The target was a DUF1249 domain-containing protein from Gammaproteobacteria.

Target sequence: MLGSGYRLWHGEAPRSFAGLMAVYESNYRRLLVLAPGLDTLEAAVSRVPGCLDLHLRVLERHRYTTLLHLTYYFDEPGGGLRADPDLTIRVYHDARQAEAVACTRPQRGGGEGCTLAGRWRMNRFLEKWLAYCLAQGHGFPPAARPRRARLAAADPAVP

Starting minibinder sequence: QKIELSERAKEYMNAFMFDSIIAKLDPPALDKIEKVKEENEDEDEDEIEEKILSIIIESLKKVEENEEARKYLKMAEFFAQ

Backbone model:
């Protein structure tokens, strides 16, 4: 079951409200596998040899939601970086859902990101992409930044 | 069914992250992708996606000396499973 990567969303009509909610729930679960310490994460890079580096950055953190950015970066010929797929993801902690938000991704989300069909396509892409990232071995463990007290000094005043 | 090209083609742009690399390294393949969308508007979404991914994979293999293309190729092959 877990090896398929496409659970339950196949049981719903594509581009339906119920189908979209199932995709959001699937994306939440995969995102938590990818970033189990999301509640304390600020920014991190996951590096797997032979694969693109995966960048995660928390943009906003609220009591019931978290907004984060997930992307690869590529060098541009004129300098600077190009983010692709350049997804902004809103996590609804109470609903256990994660949604790719079209309004913050101008390259792909045009006017279609605001429609049910556009949201479905974008979040289906996120579903496949998260499955791919996990299959590559990407992850953002809870101790993405160095743990300075737990391993070295056992100082209970440090996280 | 008399469904026009544009609705199904739009729905299958879910993998359009690949559009940017194809546009950069093998622009004629974008025309092939659009033609598949136009010619197959009555087919199942999975079948259309499979044809589009096949074009993407073929295109990326032509330019696989490019390091960026090789990394996109791995992803495209995963999506095609």
């Amino acid at each position: 079951m877990l090896g398929s990567g496409y659970r339950l969303w196949h049981g719903e009509a594509p581009r339906s409200f119920a189908g979209l909610m199932a995709v959001y729930e699937s994306n939440y679960r995969r995102l938590l596998v990818l970033a189990p310490g999301l509640d304390t994460l600020e920014a991190a890079v996951s590096r797997v040899p032979g694969c693109l580096d995966l960048h995660l950055r928390v943009l906003e953190r609220h009591r019931y939601t978290t907004l984060l950015h997930l992307t690869y970066y590529f060098d541009e010929p004129g300098g600077g970086l190009r983010a692709d797929p350049d997804l902004t993801i809103r996590v609804y902690h109470d609903a256990r859902q994660a949604e790719a938000v079209a309004c913050t991704r101008p390259q792909r989300g045009g006017g279609e990101g605001c429609t049910l069909a556009g949201r479905w396509r974008m979040n289906r892409f996120l579903e496949k992409w998260l499955a791919y990232c996990l299959a590559q071995g990407h992850g953002f463990p809870p101790a993405a930044r160095p743990r300075r007290a737990r391993l070295a000094a056992a100082d209970p005043a440090v996280p | 069914q008399k469904i026009e090209l544009s609705e199904r083609a739009k729905e299958y742009m879910n993998a359009f992250m690949f559009d940017s690399i194809i546009a950069k390294l093998d622009p004629p393949a974008l025309d092939k992708i659009e033609k598949v969308k136009e010619e197959n508007e009555d087919e199942d979404e999975d079948e259309i996606e499979e044809k589009i991914l096949s074009i993407i994979i073929e295109s990326l293999k032509k330019v696989e000396e490019n390091e960026e293309a090789r990394k996109y190729l791995k992803m495209a092959e995963f999506f095609a499973q």

All structures and binding effects described here were predicted by computation, and none was measured.

Round 1 introduced Lys24His and Lys74Leu: a far worse binder, by prediction. The binder's Lys24 had made no lasting contact, while its Lys74, on helix 5, had grazed target Gly50, Cys51, Tyr132 and Gln136. The variant could not be placed reliably on the target. Such light contacts did little to explain the loss, and the starting sequence remained the working design.

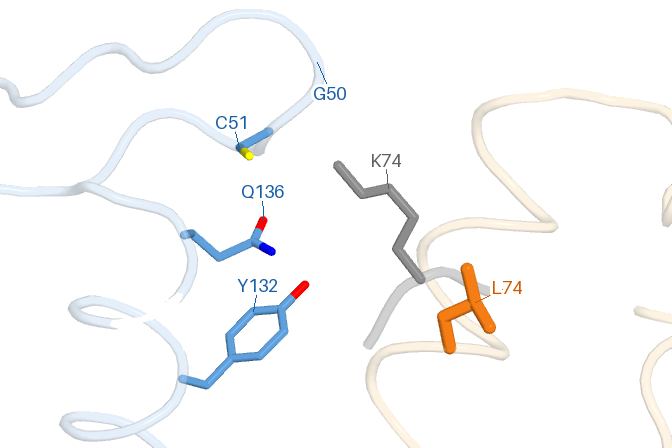
Lys74Leu near target Gly50, Cys51, Tyr132 and Gln136, with the old side chain gray, the new one orange and target residues blue. Here and below, any dashes link polar atoms that lie close in one sampled model; only those that persist from model to model count as bonds in the text.

In round 2, computed affinity after Glu11Lys, Phe16Tyr, Lys74Thr and Phe79Tyr stood far below that of the working design. No dependable complex emerged. Of the binder residues replaced, only Phe79 had been firmly engaged, against target Phe125, Lys128 and Trp129. A hydroxyl may have been costly in that largely aromatic setting, although Glu11Lys also put a positive charge near target Arg121.

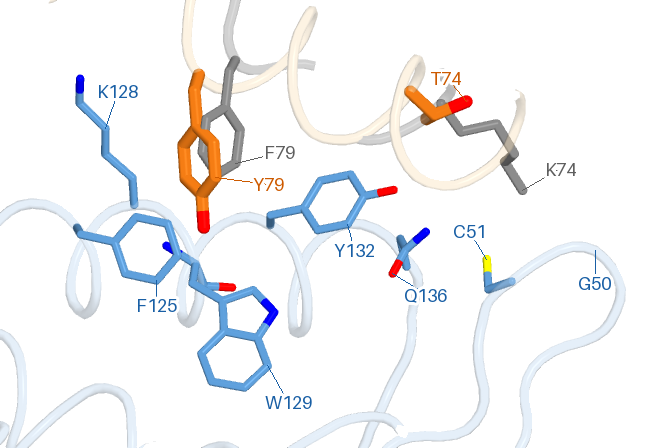
Phe79Tyr and Lys74Thr, with target Gly50, Cys51, Phe125, Lys128, Trp129, Tyr132 and Gln136.

In round 3, there was reason to expect that Ala15Tyr and Glu49Trp made binding weaker. In a binder loop, Ala15 had only brushed target Phe125, whereas the tyrosine lay against Cys103, Met122 and Phe125 in a shifted complex. On binder helix 4, however, Glu49's salt bridge to target Lys128 gave way to a tryptophan with no steady partner. The lost charge pair may have outweighed the added packing, and neither substitution was kept.

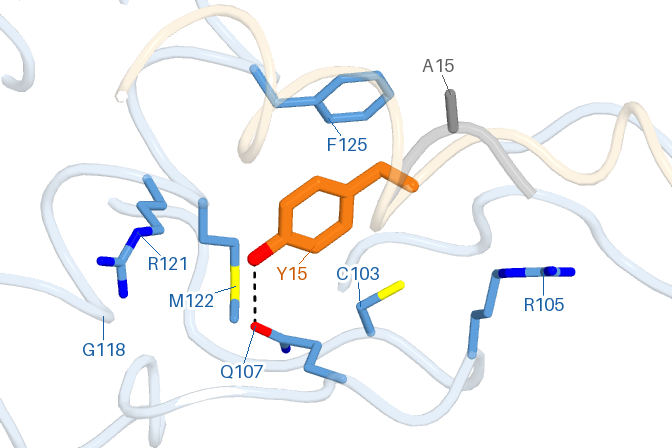
Ala15Tyr near target Cys103, Arg121, Met122 and Phe125, with the old binder superimposed on the new pose.

With Asn14Lys, Ala15His, Phe16Ile and Phe18Gly in place in round 4, predicted binding was stronger than for the working design. The binder's new His15 rested on target Arg121 and Met122, while Lys14, Ile16 and Gly18 made only glancing contacts. As the binder shifted, its Asp19 and Ser20 gained backbone hydrogen bonds with target Asp84, and Ser20 met Phe74, although binder Met17 left target Tyr72, Pro85 and Phe125. Glycine permits backbone angles that are difficult for other residues and may have let the loop settle differently. No single substitution could be credited, and all four entered the working design.

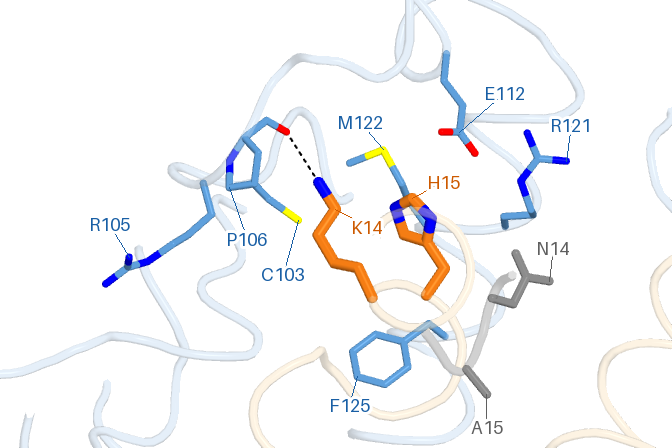
Ala15His and Asn14Lys, with target Arg105, Glu112, Arg121, Met122 and Phe125.

Following Asp19Glu and Phe78Leu in round 5, the binder was expected to bind much less tightly. Its Asp19 had formed a salt bridge with target Arg82 while lying close to the like-charged Asp84, and its Phe78 had covered target Ala131, Tyr132 and Ala135. The variant had no reliable bound arrangement. Glutamate preserved the charge, so suspicion fell more on leucine, which lacked a broad ring to lay across that helical surface.

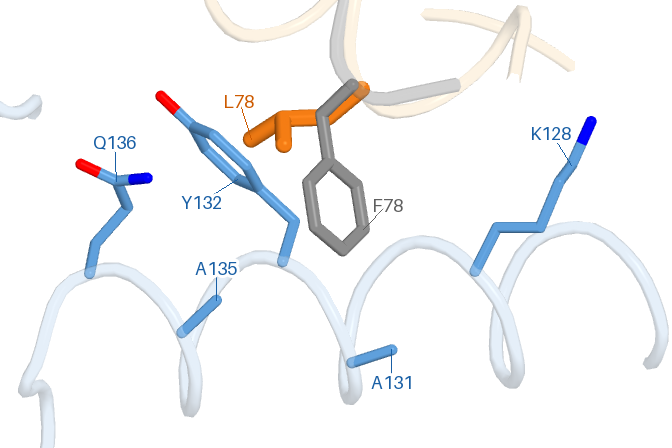
Phe78Leu beside target Ala131, Tyr132 and Ala135, with the variant superimposed on the earlier pose.

For round 6, calculations indicated that His15Asp and Gly18Phe strongly disfavored complex formation. Binder His15 had leaned on target Arg121 and Met122, but neither new residue held a contact. The binder moved, and although its Met17 regained target Phe125, its Asp19 and Ser20 lost their backbone hydrogen bonds with target Asp84. This suggested that the loop's shape mattered to the neighboring helix 2 as well.

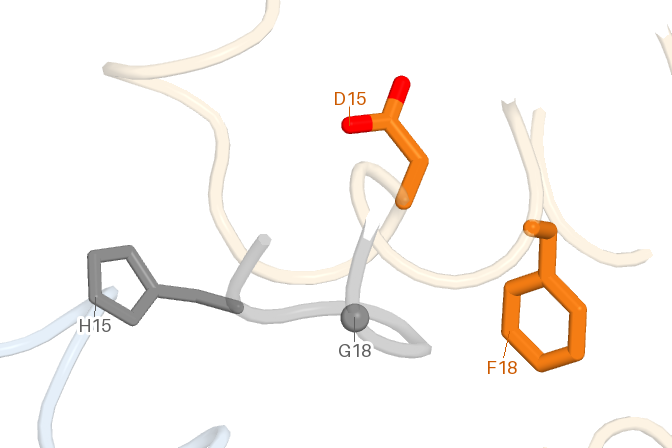
His15Asp and Gly18Phe, with the old binder superimposed on the new pose and no target residue near enough to draw.

Round 7 brought Gln1Asn and Asp19Ile: a better binder, according to the model. Binder Asn1 just reached target Pro77. At the start of helix 2, Ile19 gave up the salt bridge to target Arg82 but kept the backbone hydrogen bond with Asp84, and no longer set a negative charge beside it. Relief of that repulsion may have helped. In the adjusted complex, binder Met13, Lys14 and Tyr72 gained packing against target Asp84, Met122 and Leu52, respectively. Both substitutions were carried forward.

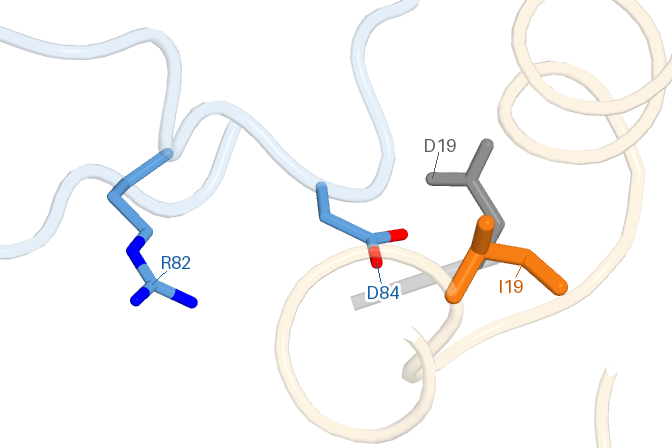
Asp19Ile beside target Arg82 and Asp84.

In round 8, predicted affinity after Lys14Ala and His15Leu fell well below that of the working design. Binder Lys14 had lain along target Met122, and His15 against Arg121, Met122 and Phe125. Neither replacement kept hold, perhaps because alanine was too short and leucine lacked a flat ring. The displaced binder formed salt bridges from Glu11 to target Arg121 and from Glu45 to target Arg15, but these evidently did not compensate.

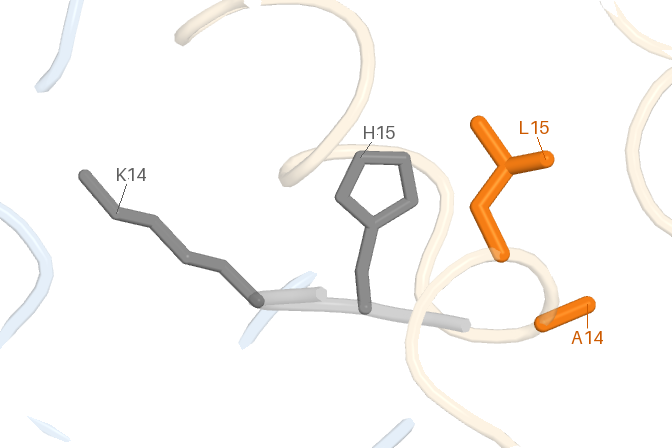
His15Leu and Lys14Ala, with the old binder superimposed on the new pose and no target residue within drawing range.

In round 9, Glu45Met and Phe79Tyr were expected to make binding much weaker. Binder Glu45 had rested against target Arg15 and paired with Arg121, a salt bridge that methionine could not form. Binder Phe79 again received a hydroxyl where it had met target Phe125, Lys128 and Trp129. No trustworthy complex was obtained, and either change could have been responsible.

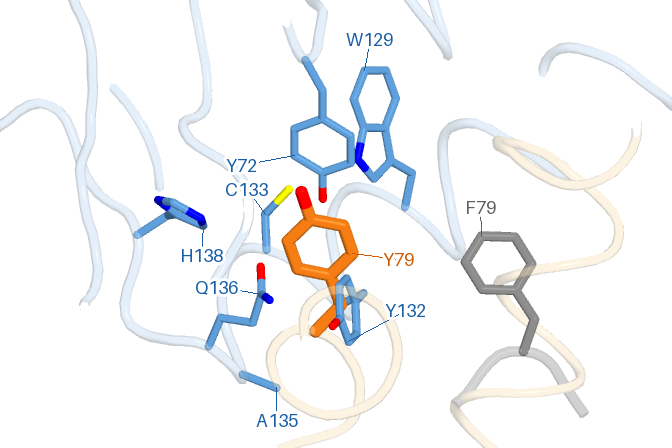
Phe79Tyr near target Tyr72, Trp129, Tyr132 and His138, with the variant superimposed on the earlier pose.

With Asp46Glu and Phe78Met in place in round 10, modelled binding was far weaker than for the working design. Binder Asp46 had formed a salt bridge with target Arg15, and Phe78 had lain on target Ala131 and Tyr132. The variant's position was uncertain. Both substitutions looked conservative, but glutamate moved the charge outward and methionine replaced a rigid ring with a flexible chain.

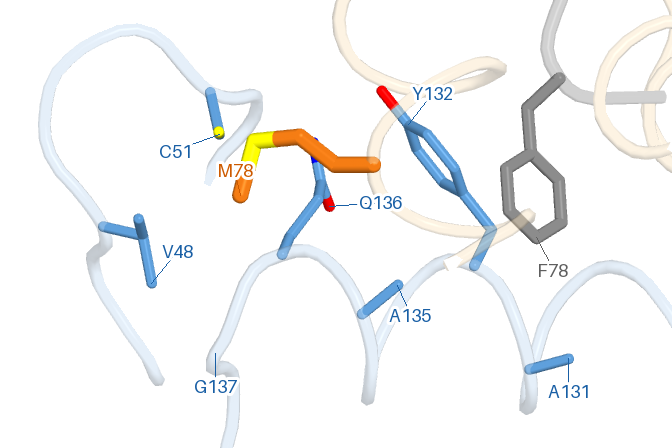
Phe78Met near target Ala131, Tyr132 and Ala135, with the variant superimposed on the earlier pose.

Following His15Asp and Gly18Phe, repeated in round 11 on the newer working design, the binder was predicted to hold the target much less tightly. It lost His15's packing on target Arg121, Met122 and Phe125, and Gly18's backbone hydrogen bond with target Asp84. Binder Met13 and Lys14 also came away from their partners, again suggesting that this stretch engaged the target as a unit.

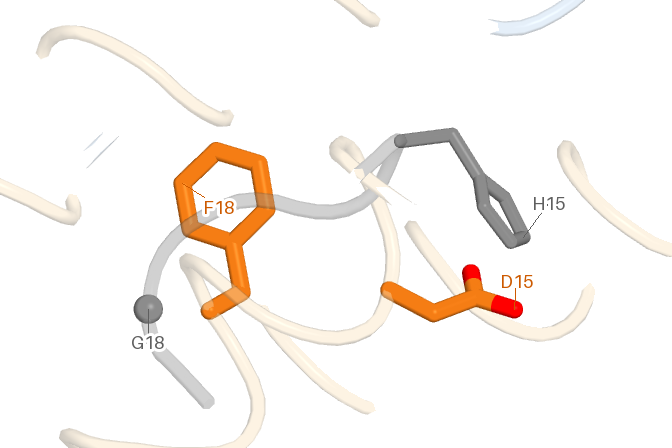
His15Asp and Gly18Phe, with the old binder overlaid on the new pose and no target residue close enough to show.

Calculations for round 12 indicated that Glu68Trp and Lys74Leu heavily disfavored the complex. On binder helix 5, Glu68 had packed against target Phe74, and the tryptophan kept that contact while adding Glu76. Binder Leu74, however, lost the lysine's light touch on target Gly50, Cys51 and Tyr132, and in the shifted complex binder Met13 left target Asp84. The larger side chain thus reached more of the target without rescuing the design.

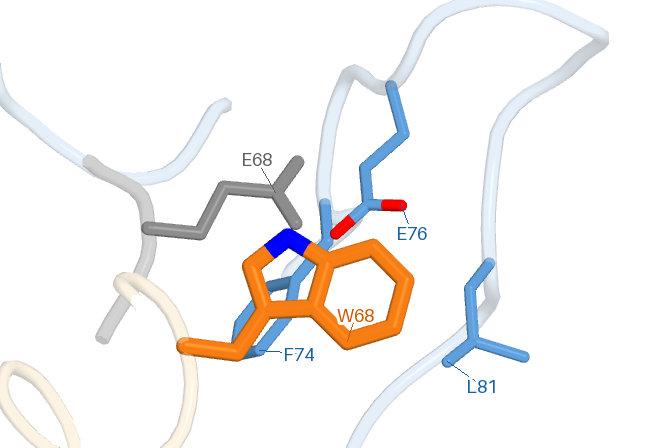
Glu68Trp with target Phe74, Glu76 and Leu81.

Round 13 combined Lys24Trp and Lys74Trp: a much poorer predicted binder. The binder's Lys24 had had no steady partner and its Lys74 had only skimmed target Gly50, Cys51 and Tyr132, yet the variant found no convincing placement. The contacts offered little explanation, though bulky rings may have fitted poorly where flexible, charged chains had been.

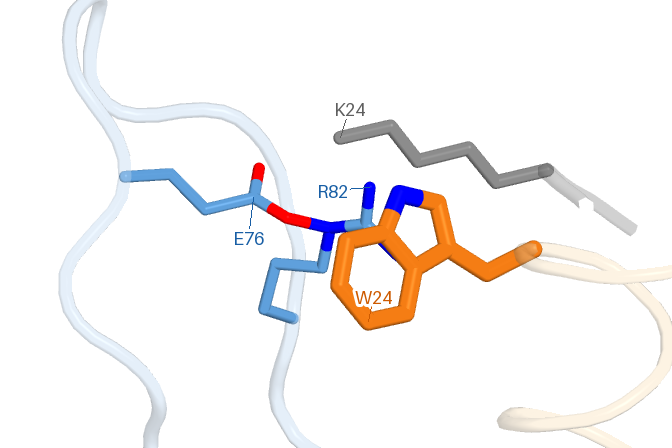
Lys24Trp near target Glu76 and Arg82, with the variant superimposed on the earlier pose.

In round 14, expected affinity after Lys14Met and Lys74Leu lay far below that of the working design, and the complex was poorly defined. Methionine might in principle have reproduced binder Lys14's packing on target Met122. Every replacement of binder Lys74 had accompanied a large predicted loss, which pointed toward that position, although it was never changed alone.

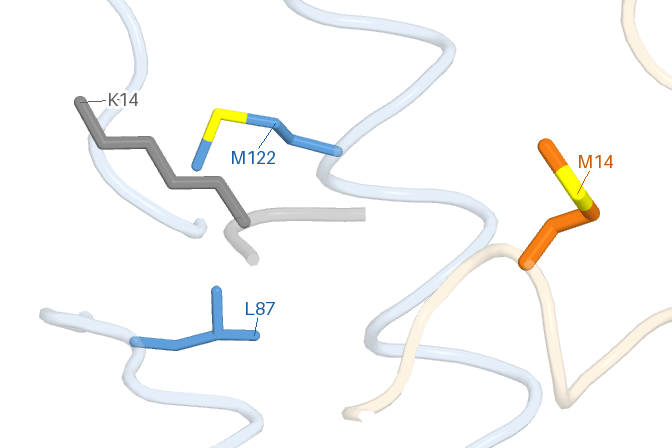
Lys14Met near target Leu87 and Met122, with the variant superimposed on the earlier pose.

In round 15, there was reason to expect that Met13Glu and Phe78Met made binding far weaker. Binder Met13 had packed on target Asp84, so glutamate risked bringing like charges together. The other substitution again removed the ring from target Ala131 and Tyr132. With no reliable complex, the two effects could not be separated.

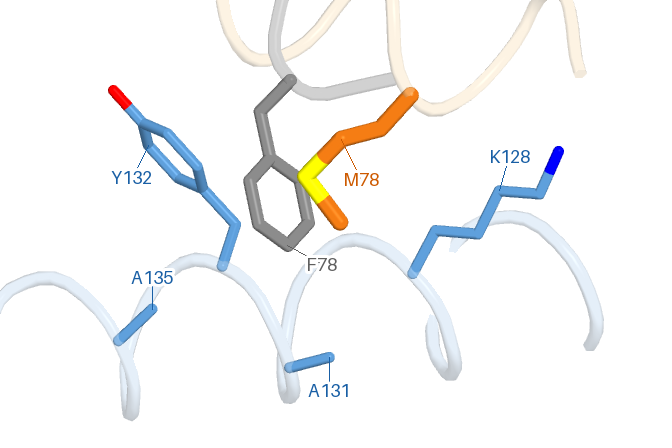
Phe78Met with target Lys128, Ala131, Tyr132 and Ala135.

With Ile21Arg and Phe78Leu in place in round 16, computed binding was much weaker than for the working design. Binder Ile21 had held no lasting contact, whereas Phe78 had rested on target Ala131 and Tyr132. As with every other variant lacking that phenylalanine, no dependable placement was found, which strengthened the inference that hydrophobicity alone was insufficient there.

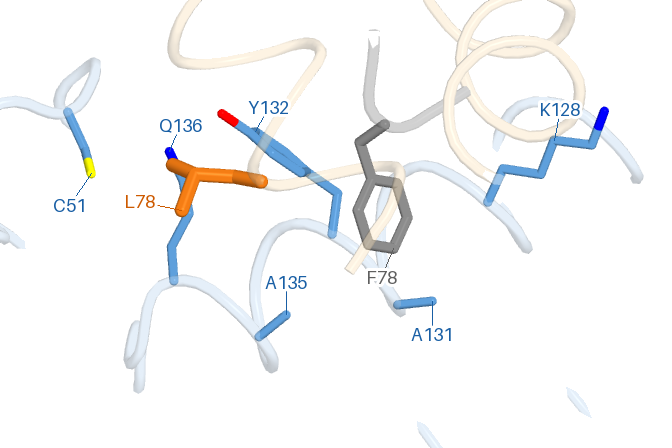
Phe78Leu near target Ala131, Tyr132 and Ala135, with the variant overlaid on the earlier pose.

Following Lys24Tyr and Asp46Ser in round 17, the binder was expected to bind far less tightly. Its Tyr24 gained packing on target Asp75, but Ser46 lost the salt bridge to target Arg15. The binder shifted, bringing Ile16 onto target Phe125 and Phe78 onto Lys128 while Met13, Lys14 and His15 left target Asp84, Met122 and Arg121, respectively. The lost charge pair may have helped fix its orientation.

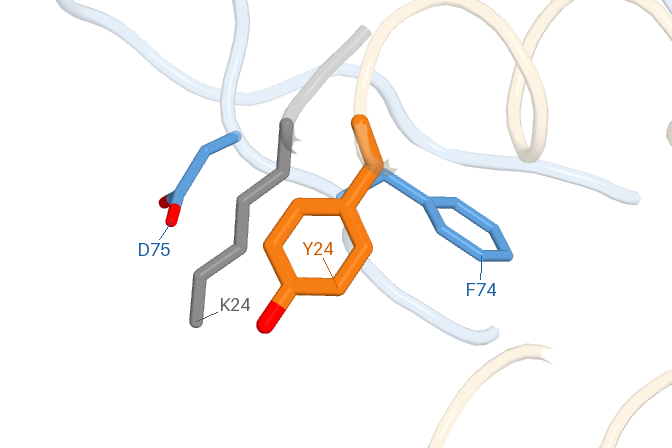
Lys24Tyr beside target Phe74 and Asp75, with the old binder superimposed on the new pose.

For round 18, calculations indicated that Ile21Val and Tyr72Ile favored complex formation. Binder Val21 packed on target Phe74, where the isoleucine had made no steady contact. Binder Tyr72 had touched target Leu52 and Asp84 and hydrogen-bonded to the latter's backbone, whereas Ile72 sat against Leu52 and Phe74. Binder Ser20 also gained target Arg82, and binder Lys24 a hydrogen bond to the backbone of target Asp75. The smaller nonpolar side chains may have fitted more closely around target Phe74, repaying the lost hydrogen bond, and both were kept.

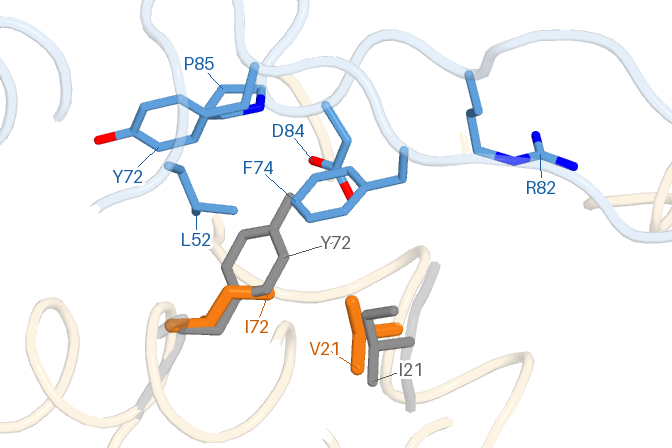
Tyr72Ile and Ile21Val, with target Leu52, Tyr72, Phe74, Arg82, Asp84 and Pro85.

This design was the best overall, with a confidently modelled interface and far stronger predicted binding than the start. It carried Gln1Asn, Asn14Lys, Ala15His, Phe16Ile, Phe18Gly, Asp19Ile, Ile21Val and Tyr72Ile.

Final sequence: NKIELSERAKEYMKHIMGISVIAKLDPPALDKIEKVKEENEDEDEDEIEEKILSIIIESLKKVEENEEARKILKMAEFFAQ

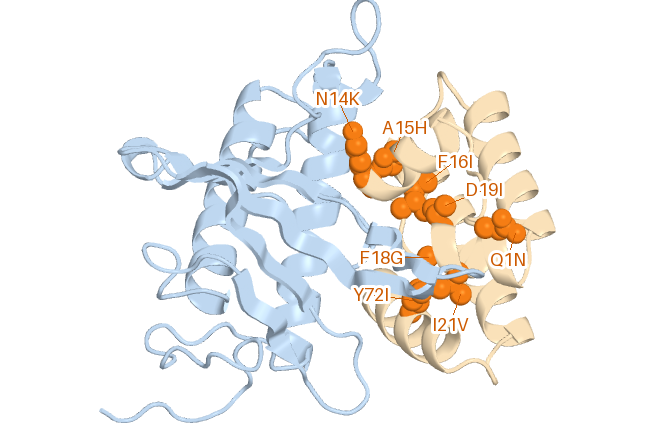
The whole final complex, with the target pale blue, the binder pale orange and side chains that differ from the start as orange spheres.

Because substitutions always came in groups, preferences at single positions remained inferences. The predictions favored a nonpolar face on binder helix 5: Phe78 on target Ala131, Tyr132 and Ala135, Phe79 on target Phe125, Lys128 and Trp129, and Met75 among target Tyr72, Phe125, Trp129 and Tyr132. They favored keeping binder Lys74, which in the final model hydrogen-bonded to the backbone of target Gly50, and using compact aliphatic residues at binder positions 21 and 72 around target Phe74.

Along the binder's helix 1, loop and helix 2, they favored Met13 against target Asp84, the long chain of Lys14 on target Met122, the ring of His15 on target Arg121, glycine at 18 and an uncharged residue at 19, with Ser20 hydrogen-bonding to target Asp84. On helix 4, they favored acidic Glu45, Asp46 and Glu49, paired with target Arg121, Arg15 and Lys128, respectively.

The changes to avoid, by these predictions, were leucine or methionine at binder position 78, tyrosine at 79, replacement of Lys74, aromatic rings at 18 or 24, negative charge beside target Asp84, and loss of the helix 4 salt bridges.